Designing a minibinder against SufE

The target surface in this study was largely helical, a patch of leucine and isoleucine side chains bordered by glutamates and a histidine. It belongs to the Fe-S metabolism associated protein SufE from Verrucomicrobiota, and a 66-residue minibinder covered it with its first two helices. All structures and binding outcomes here were computed, and none was measured.

Target sequence: MSLAEKQSTLVEEIMLIPDAYERLGHIVELGKNADGLSEDLRIDTFKIEGCMSQLWVVPEFKDGLCYFRSESDSAIVKGIASLLCTFYSEAKPEEILANDASFLGEVGITQHLSPNRRNGLSRIVESVQRFAESCLAGS

Starting binder: QKLSRSDKFAYSIVDKVLKRYLRRGEKMSPEQAEQFERVLKRLEKRFGSEEVEKFKRMLREILERQ

In silico complex, binder last:
Amino acid sequence: MSLAEKQSTLVEEIMLIPDAYERLGHIVELGKNADGLSEDLRIDTFKIEGCMSQLWVVPEFKDGLCYFRSESDSAIVKGIASLLCTFYSEAKPEEILANDASFLGEVGITQHLSPNRRNGLSRIVESVQRFAESCLAGS
Amino acid sequence: QKLSRSDKFAYSIVDKVLKRYLRRGEKMSPEQAEQFERVLKRLEKRFGSEEVEKFKRMLREILERQ
Repeated sequence: MSLAEKQSTLVEEIMLIPDAYERLGHIVELGKNADGLSEDLRIDTFKIEGCMSQLWVVPEFKDGLCYFRSESDSAIVKGIASLLCTFYSEAKPEEILANDASFLGEVGITQHLSPNRRNGLSRIVESVQRFAESCLAGS
Repeated sequence: QKLSRSDKFAYSIVDKVLKRYLRRGEKMSPEQAEQFERVLKRLEKRFGSEEVEKFKRMLREILERQ
């Protein structure tokens, strides 16, 4: 499944929830139960800078595809990071570089975020895309 | 093992929303029913018919109450 197809699929599924605030609430709830990071991975190497919350994103490149895991001390940031990791995982670096996850605005999630949390979202996307760029340079 | 993170995400949303309709007894519009049918067809390709049949049964129960 291409990343563009995955986006269309996720948007259709999220939109089954008619209320945008409830969409965010569901994403936060899922993030609470998502597999996080073991403490040995919560190190400065993986820490996302410029966020008020603590946030780690661990990237991996395997068999031509990127994979991402995350952890945060904020339930809202953890939920959104978990969704973004789900979205970008199993994708080719080229596809990741072409997609800034603007669909989060389309499904109404970004409208309920404070400016600090919107900045954190942008930092996650930048980190993911920077990793994807490095995968292409190393090929 | 069979279920990707994306599959689990889809499952959680469909399960949540269908259960909410059943719990609250709310009416589902024809447009919403079509949306659910499209999502369930896609999930059937990924999960198999047995898992999706549970959701199809929930959807039928919701529509029959109307």

Mutations always refer to the binder. Each variant was compared with the template, the best design up to that point.

1. Phe36Asn changed a helix 2 residue that rested on target Leu16. Bearing this substitution, the binder was predicted to bind about as strongly as before, and the template stayed. Asn36 only grazed the leucine, which suggests that the aromatic ring was dispensable.

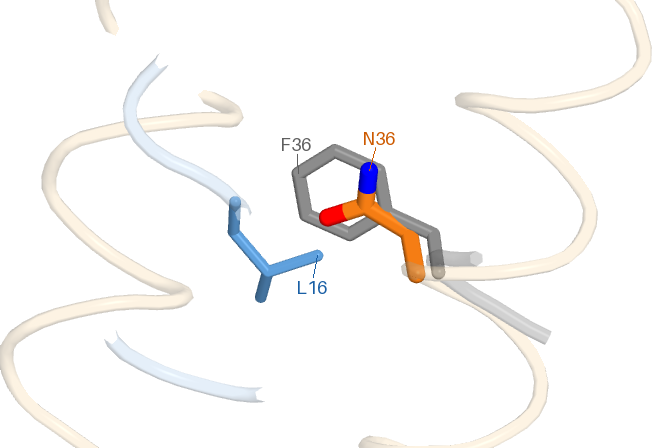
Phe36Asn beside target Leu16, with the old side chain gray, the new one orange and the target blue. Each close-up shows one of several predicted models, with close polar atoms joined by dashes; only those that persist from model to model count as bonds in the text.

2. Arg5Met, Phe36Trp and Arg46Lys came together. In helix 1, Arg5 had hydrogen-bonded to target Ser89 and the Phe68 backbone; in helix 2, Phe36 had touched target Leu16 and Arg46 had grazed target Met1. The set was predicted to be highly unfavorable for binding. No reliable pose emerged, so the loss of the arginine's hydrogen bonds is only a possible cause.

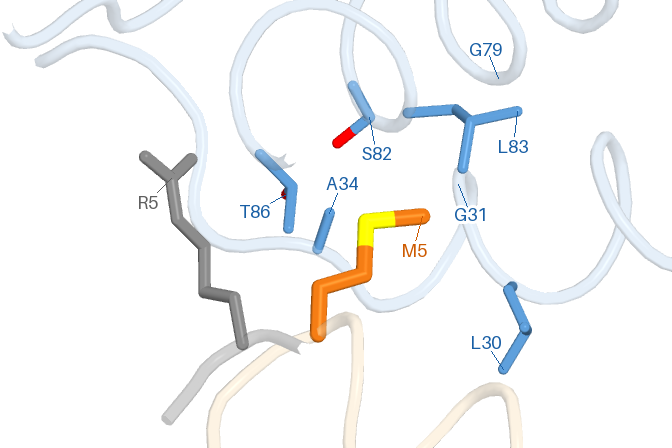
Arg5Met with target Leu30, Ser82, Leu83 and Thr86.

3. Phe9Trp, Lys16Ile and Val39Asn altered both contact helices. Phe9 had sat among target Leu10, Ile14, Leu30 and Leu83, Lys16 against target His26, and Val39 against target Glu12 and Leu16. The variant showed greatly reduced predicted binding. Trp9 also reached target Glu13 and Thr86, Ile16 moved to target Leu30, and Asn39 kept only target Leu16. Crowding by the larger ring, or a polar amide against leucine, may have hurt.

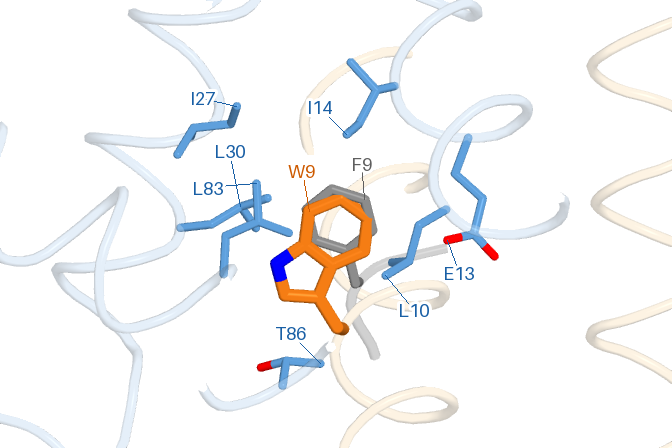
Phe9Trp among target Leu10, Ile14, Leu30 and Leu83.

4. Ser6Tyr enlarged a helix 1 residue that scarcely reached target Lys6 and Thr86. With this substitution, the binder was expected to bind with similar strength, and it was not kept. Tyr6 lay against target Met1, Lys6, Thr9 and Leu10, but extra contact here apparently added little.

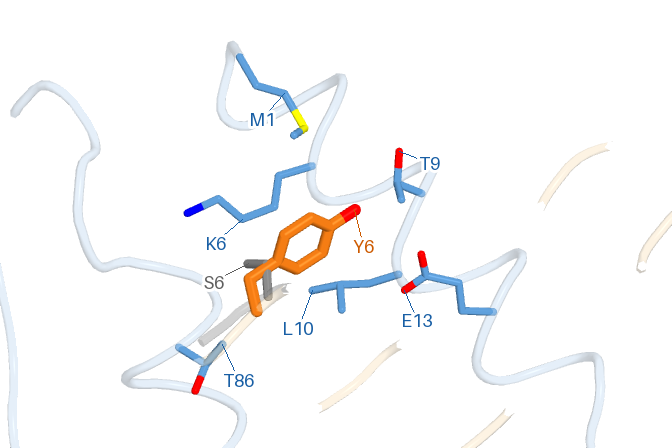
Ser6Tyr with target Met1, Lys6, Thr9 and Leu10.

5. Arg5Lys, Phe9Tyr and Ala10Val all fell in helix 1, where the old residues had met target Phe68 and Ser89, the hydrophobic cluster around target Leu10, and target Glu13, respectively. The combination was computed to be strongly unfavorable. The binder could not be placed with confidence, leaving no contacts to explain why such conservative changes cost so much.

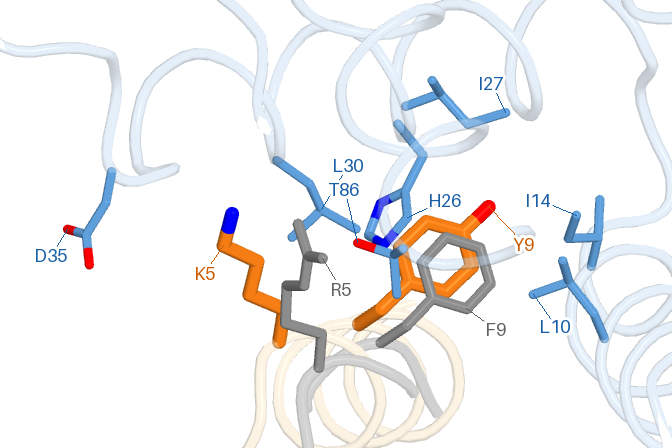
Phe9Tyr and Arg5Lys with target Leu10, Ile14, Leu30 and Thr86.

6. Lys16Leu replaced the helix 1 lysine that leaned on target His26. The variant showed improved predicted binding and became the template. The new leucine met target Leu30, and binder Arg24 gained a salt bridge to target Glu22, while binder Ser12 lost its hydrogen bond to target His26. An uncharged side chain probably suited this partly hydrophobic surface better.

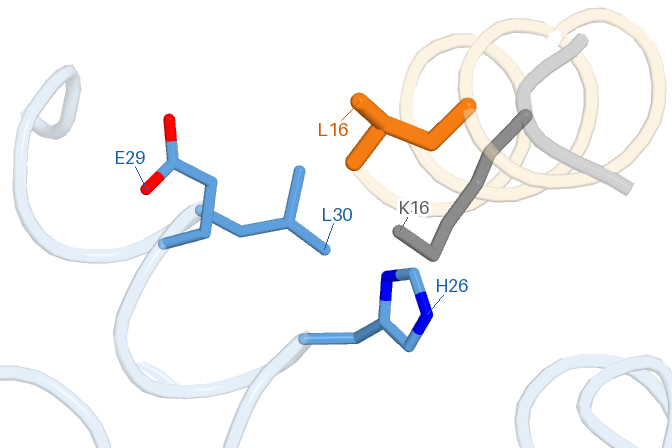
Lys16Leu with target His26, Glu29 and Leu30.

7. Ala10Ile, Ile13Val and Phe36Leu resized three nonpolar residues. Ala10 had touched target Glu13, Ile13 had spanned target Glu13, Leu16, Ile17 and Leu30, and Phe36 had met target Leu16. Bearing these substitutions, the binder was predicted to bind far less strongly. Ile10 and Leu36 kept the same partners, but Val13 held only target Leu16 and Ile17. Lost packing at position 13 or added bulk at 10 could be responsible.

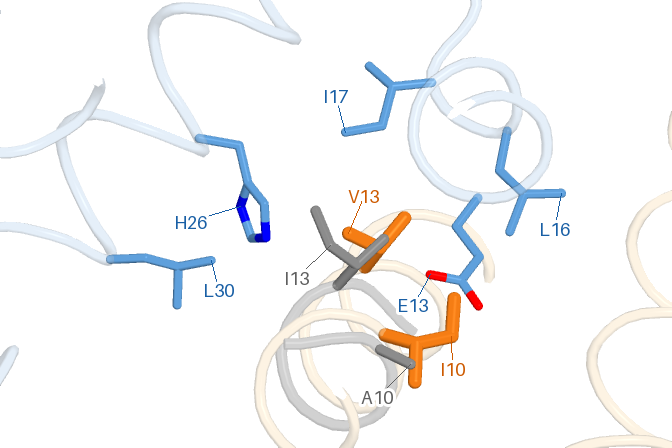
Ile13Val and Ala10Ile with target Glu13, Leu16, Ile17 and Leu30.

8. Ser12Tyr replaced a small helix 1 residue lying against target Leu30. The mutation was modelled as unfavorable for binding. Tyr12 found no new partner, and binder Arg24 lost its bridge to target Glu22, perhaps because the ring shifted the helix.

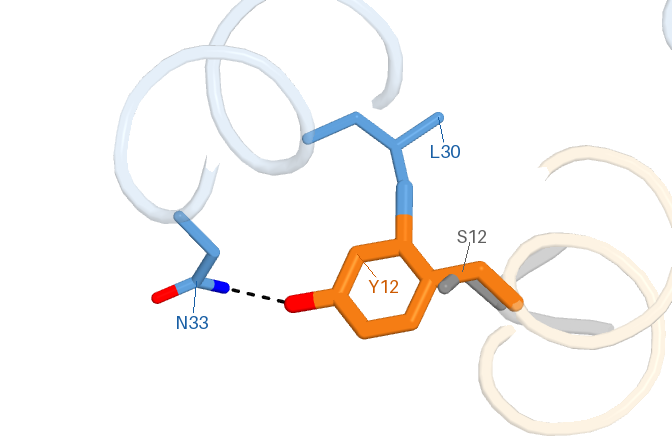
Ser12Tyr with target Leu30 and Asn33.

9. Gln35Arg lengthened a helix 2 residue that just brushed target Met15 and Leu16. The variant showed improved computed binding and became the template. Arg35 lay along target Glu12, Met15 and Leu16, and binder Gln32 gained a hydrogen bond to the target Met15 backbone. Longer reach and a positive charge near glutamate plausibly helped, at least in this setting.

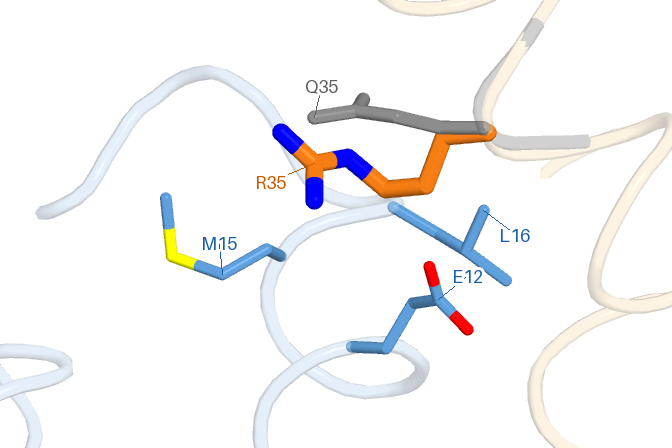
Gln35Arg with target Glu12, Met15 and Leu16.

10. Tyr21Leu, Arg38His and Arg42Lys came together. Tyr21, in helix 1, had grazed target Pro18; both helix 2 arginines had formed salt bridges to target Glu12, and Arg42 another to target Glu13. The set was predicted to be very unfavorable. Leu21 made no lasting contact, His38 offered Glu12 only a hydrogen bond, and Lys42 bridged to Glu12 alone. Weaker pairing with this acidic edge of the target is a likely cause.

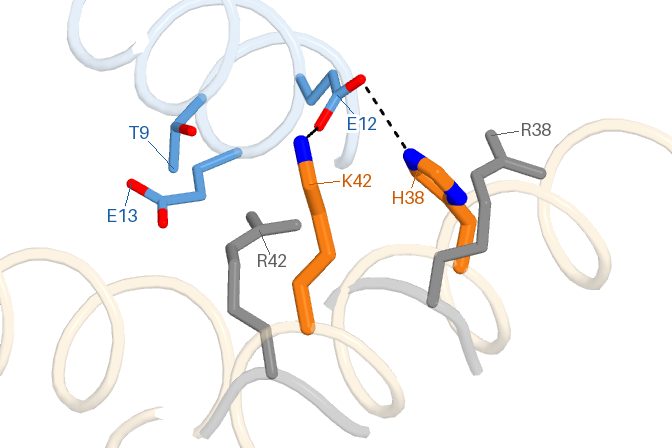
Arg42Lys and Arg38His with target Thr9, Glu12 and Glu13.

11. Leu16Tyr, Phe36Met and Glu64Ala changed one residue in each helix. Binder Leu16 had touched target His26, Glu29 and Leu30, Phe36 had touched target Leu16, and Glu64 had no stable partner on the target. Carrying all three, the binder was expected to bind more strongly, and it became the template. Tyr16 lay on target Ile17 and His26 and hydrogen-bonded to target Glu22, while the other two positions kept their roles. Tyrosine's pairing of ring and hydroxyl may explain the gain, although it was not tested alone.

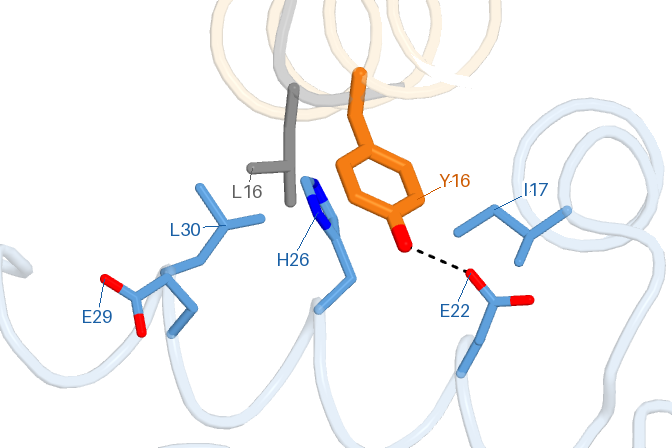
Leu16Tyr with target Ile17, Glu22 and His26.

12. Phe9Leu and Tyr16Leu removed the rings facing the target's Leu10 cluster and its Ile17, Glu22 and His26, while Leu59Phe lay off the interface in helix 3. The variant showed reduced predicted binding. Leu9 held only target Leu10 and Leu30, and binder Leu16 could not hydrogen-bond to target Glu22, which also lost its bridge to binder Arg24. The thinner network around that glutamate may have mattered.

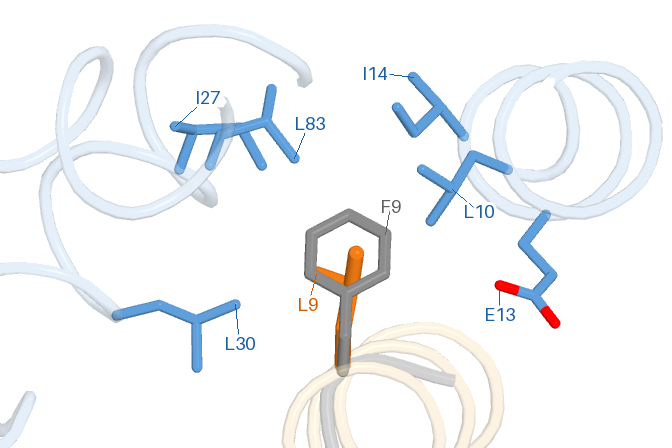
Phe9Leu with target Leu10, Ile14, Leu30 and Leu83.

13. Lys2Pro, Ser6Glu and Glu53Arg changed a loop, helix 1 and helix 3, where only Ser6 had even brushed the target, at Lys6 and Thr86. The set was computed to be roughly neutral and was not kept. Glu6 formed a salt bridge with target Lys6 but sat near target Glu90, so attraction and repulsion may have cancelled.

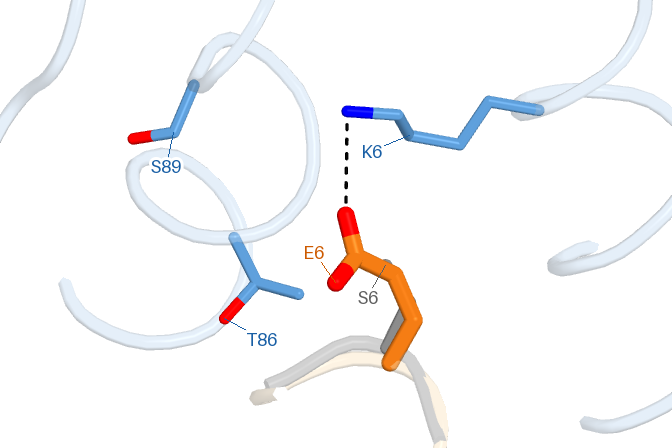
Ser6Glu with target Lys6, Thr86 and Ser89.

14. Ala10Tyr replaced the helix 1 alanine resting on target Glu13. The variant showed sharply reduced predicted binding. Tyr10 touched target Thr9, Leu10 and Glu13, but binder Arg24 lost its salt bridge and binder Gln32 its hydrogen bonds to the target backbone. The ring probably wedged the binder away from its other contacts.

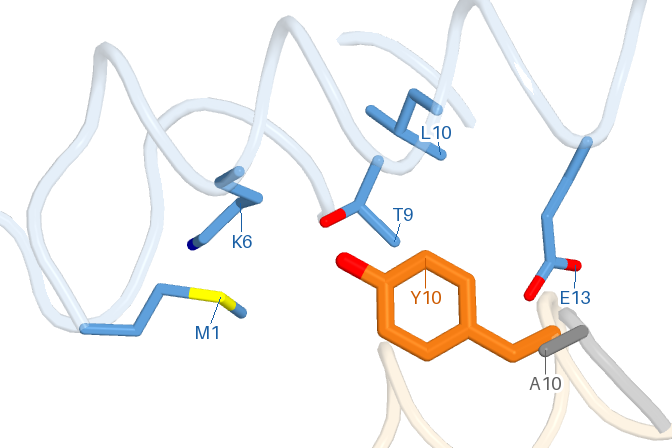
Ala10Tyr with target Thr9, Leu10 and Glu13.

15. Phe9Leu, Arg35Ala and Phe47His came together. Phe9 had occupied the target's Leu10 cluster, Arg35 had lain along target Glu12, Met15 and Leu16, and Phe47, in helix 2, had been off the interface. With these substitutions, the binder was predicted to bind about as strongly, and the template stayed. Leu9 and Ala35 only skimmed the target, and His47 stayed clear of it. The contacts do not explain why these losses were tolerated.

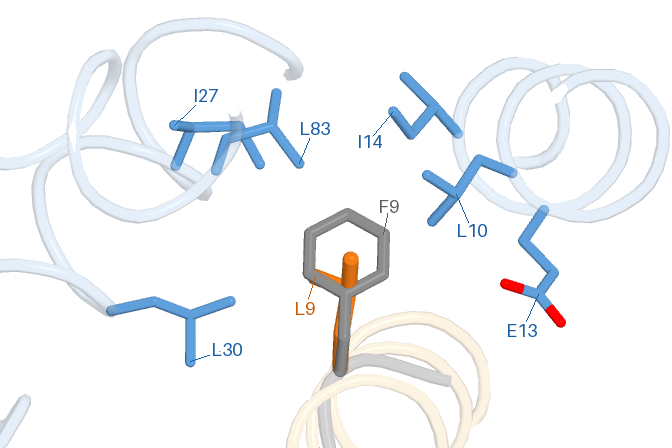
Phe9Leu with target Leu10, Ile27, Leu30 and Leu83.

16. Tyr16Leu, Arg20Asn and Gln32Leu replaced two helix 1 partners of target Glu22 and the helix 2 residue that hydrogen-bonded to the backbone of target Met15 and Leu16. The combination was modelled as highly unfavorable. Binder Leu16 kept only target His26, which Asn20 barely reached, and Leu32 rested on target Leu16 and Pro18. Nonpolar contact apparently could not replace the lost polar bonds, though no single mutation can be blamed.

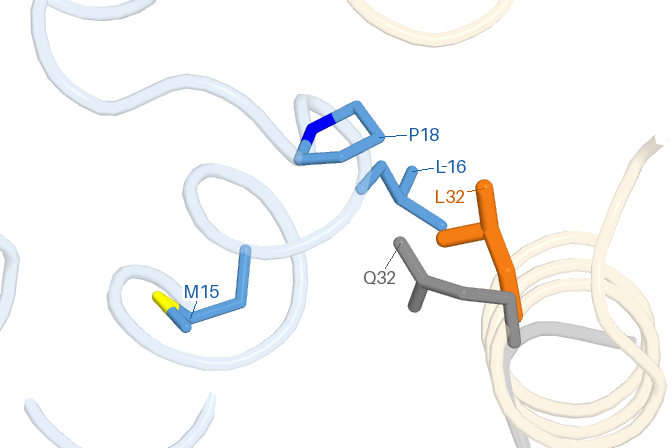
Gln32Leu with target Met15, Leu16 and Pro18.

17. Arg5Gln, Arg20Gln and Met36Gly shortened three side chains. Arg5 had engaged target Phe68, Cys85, Thr86 and Ser89, Arg20 target Pro18 and Glu22, and Met36 target Leu16. The variant showed much weaker computed binding. Gln5 retained only target Thr86, Gln20 had no lasting contact, and Gly36 hardly reached the target. Since position 36 had tolerated asparagine, the missing arginines seem the likelier cause, though glycine may also have loosened helix 2.

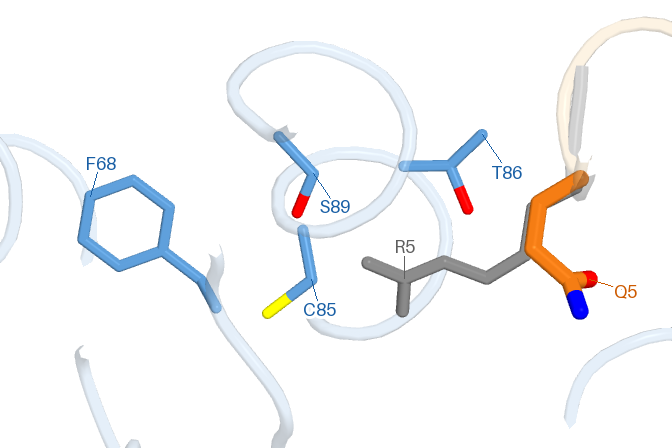
Arg5Gln with target Phe68, Cys85, Thr86 and Ser89.

18. Ser6Arg put a positive charge where serine had grazed target Lys6 and Thr86. Bearing it, the binder was expected to bind with essentially unchanged strength, and the template stayed. Arg6 hydrogen-bonded to target Thr9 and bridged to target Glu13, while binder Arg24 lost its bridge to target Glu22, possibly an even trade.

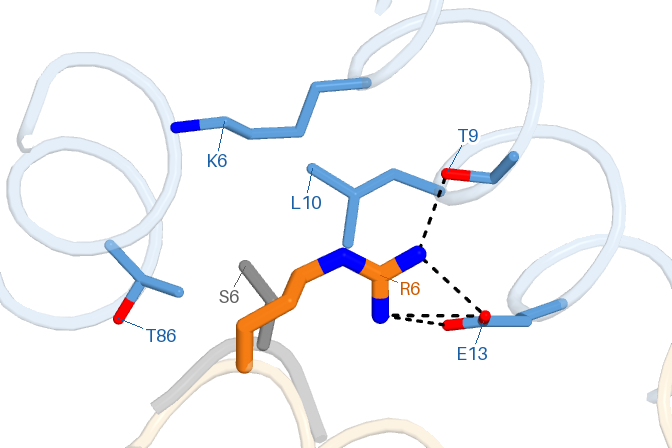
Ser6Arg with target Thr9, Leu10, Glu13 and Thr86.

The best design was variant 11, which differed from the start by Lys16Tyr, Gln35Arg, Phe36Met and Glu64Ala. It was predicted to bind far better than the starting binder, and its interface was modelled with confidence.

Final binder: QKLSRSDKFAYSIVDYVLKRYLRRGEKMSPEQAERMERVLKRLEKRFGSEEVEKFKRMLREILARQ

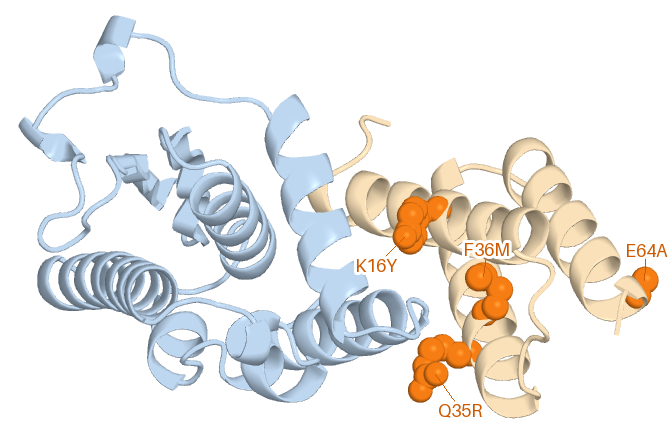
The final complex, with the target pale blue, the binder pale orange and the side chains that differ from the start as orange spheres.

The predictions favored a nonpolar center with polar anchors around it. Binder Phe9, Ile13, Val17 and Val39 covered the target's leucines and isoleucines, although leucine at position 9 was tolerated in one combination. Position 16 did best with tyrosine, which could both pack and hydrogen-bond. At the rim, the favored design set Arg20 and Arg24 against target Glu22, and Arg35, Arg38 and Arg42 near target Glu12, with Arg5 and Gln32 bonding to the target backbone. Of these, Arg35 and the bonds made by Arg24 and Gln32 could sometimes be lost without cost.

Binder positions 6 and 36 were comparatively forgiving. The predictions argued against bulky residues at positions 10 and 12 and, on evidence from combined mutations only, against shrinking Ile13, enlarging Phe9 or replacing the arginines at 5, 20, 38 and 42.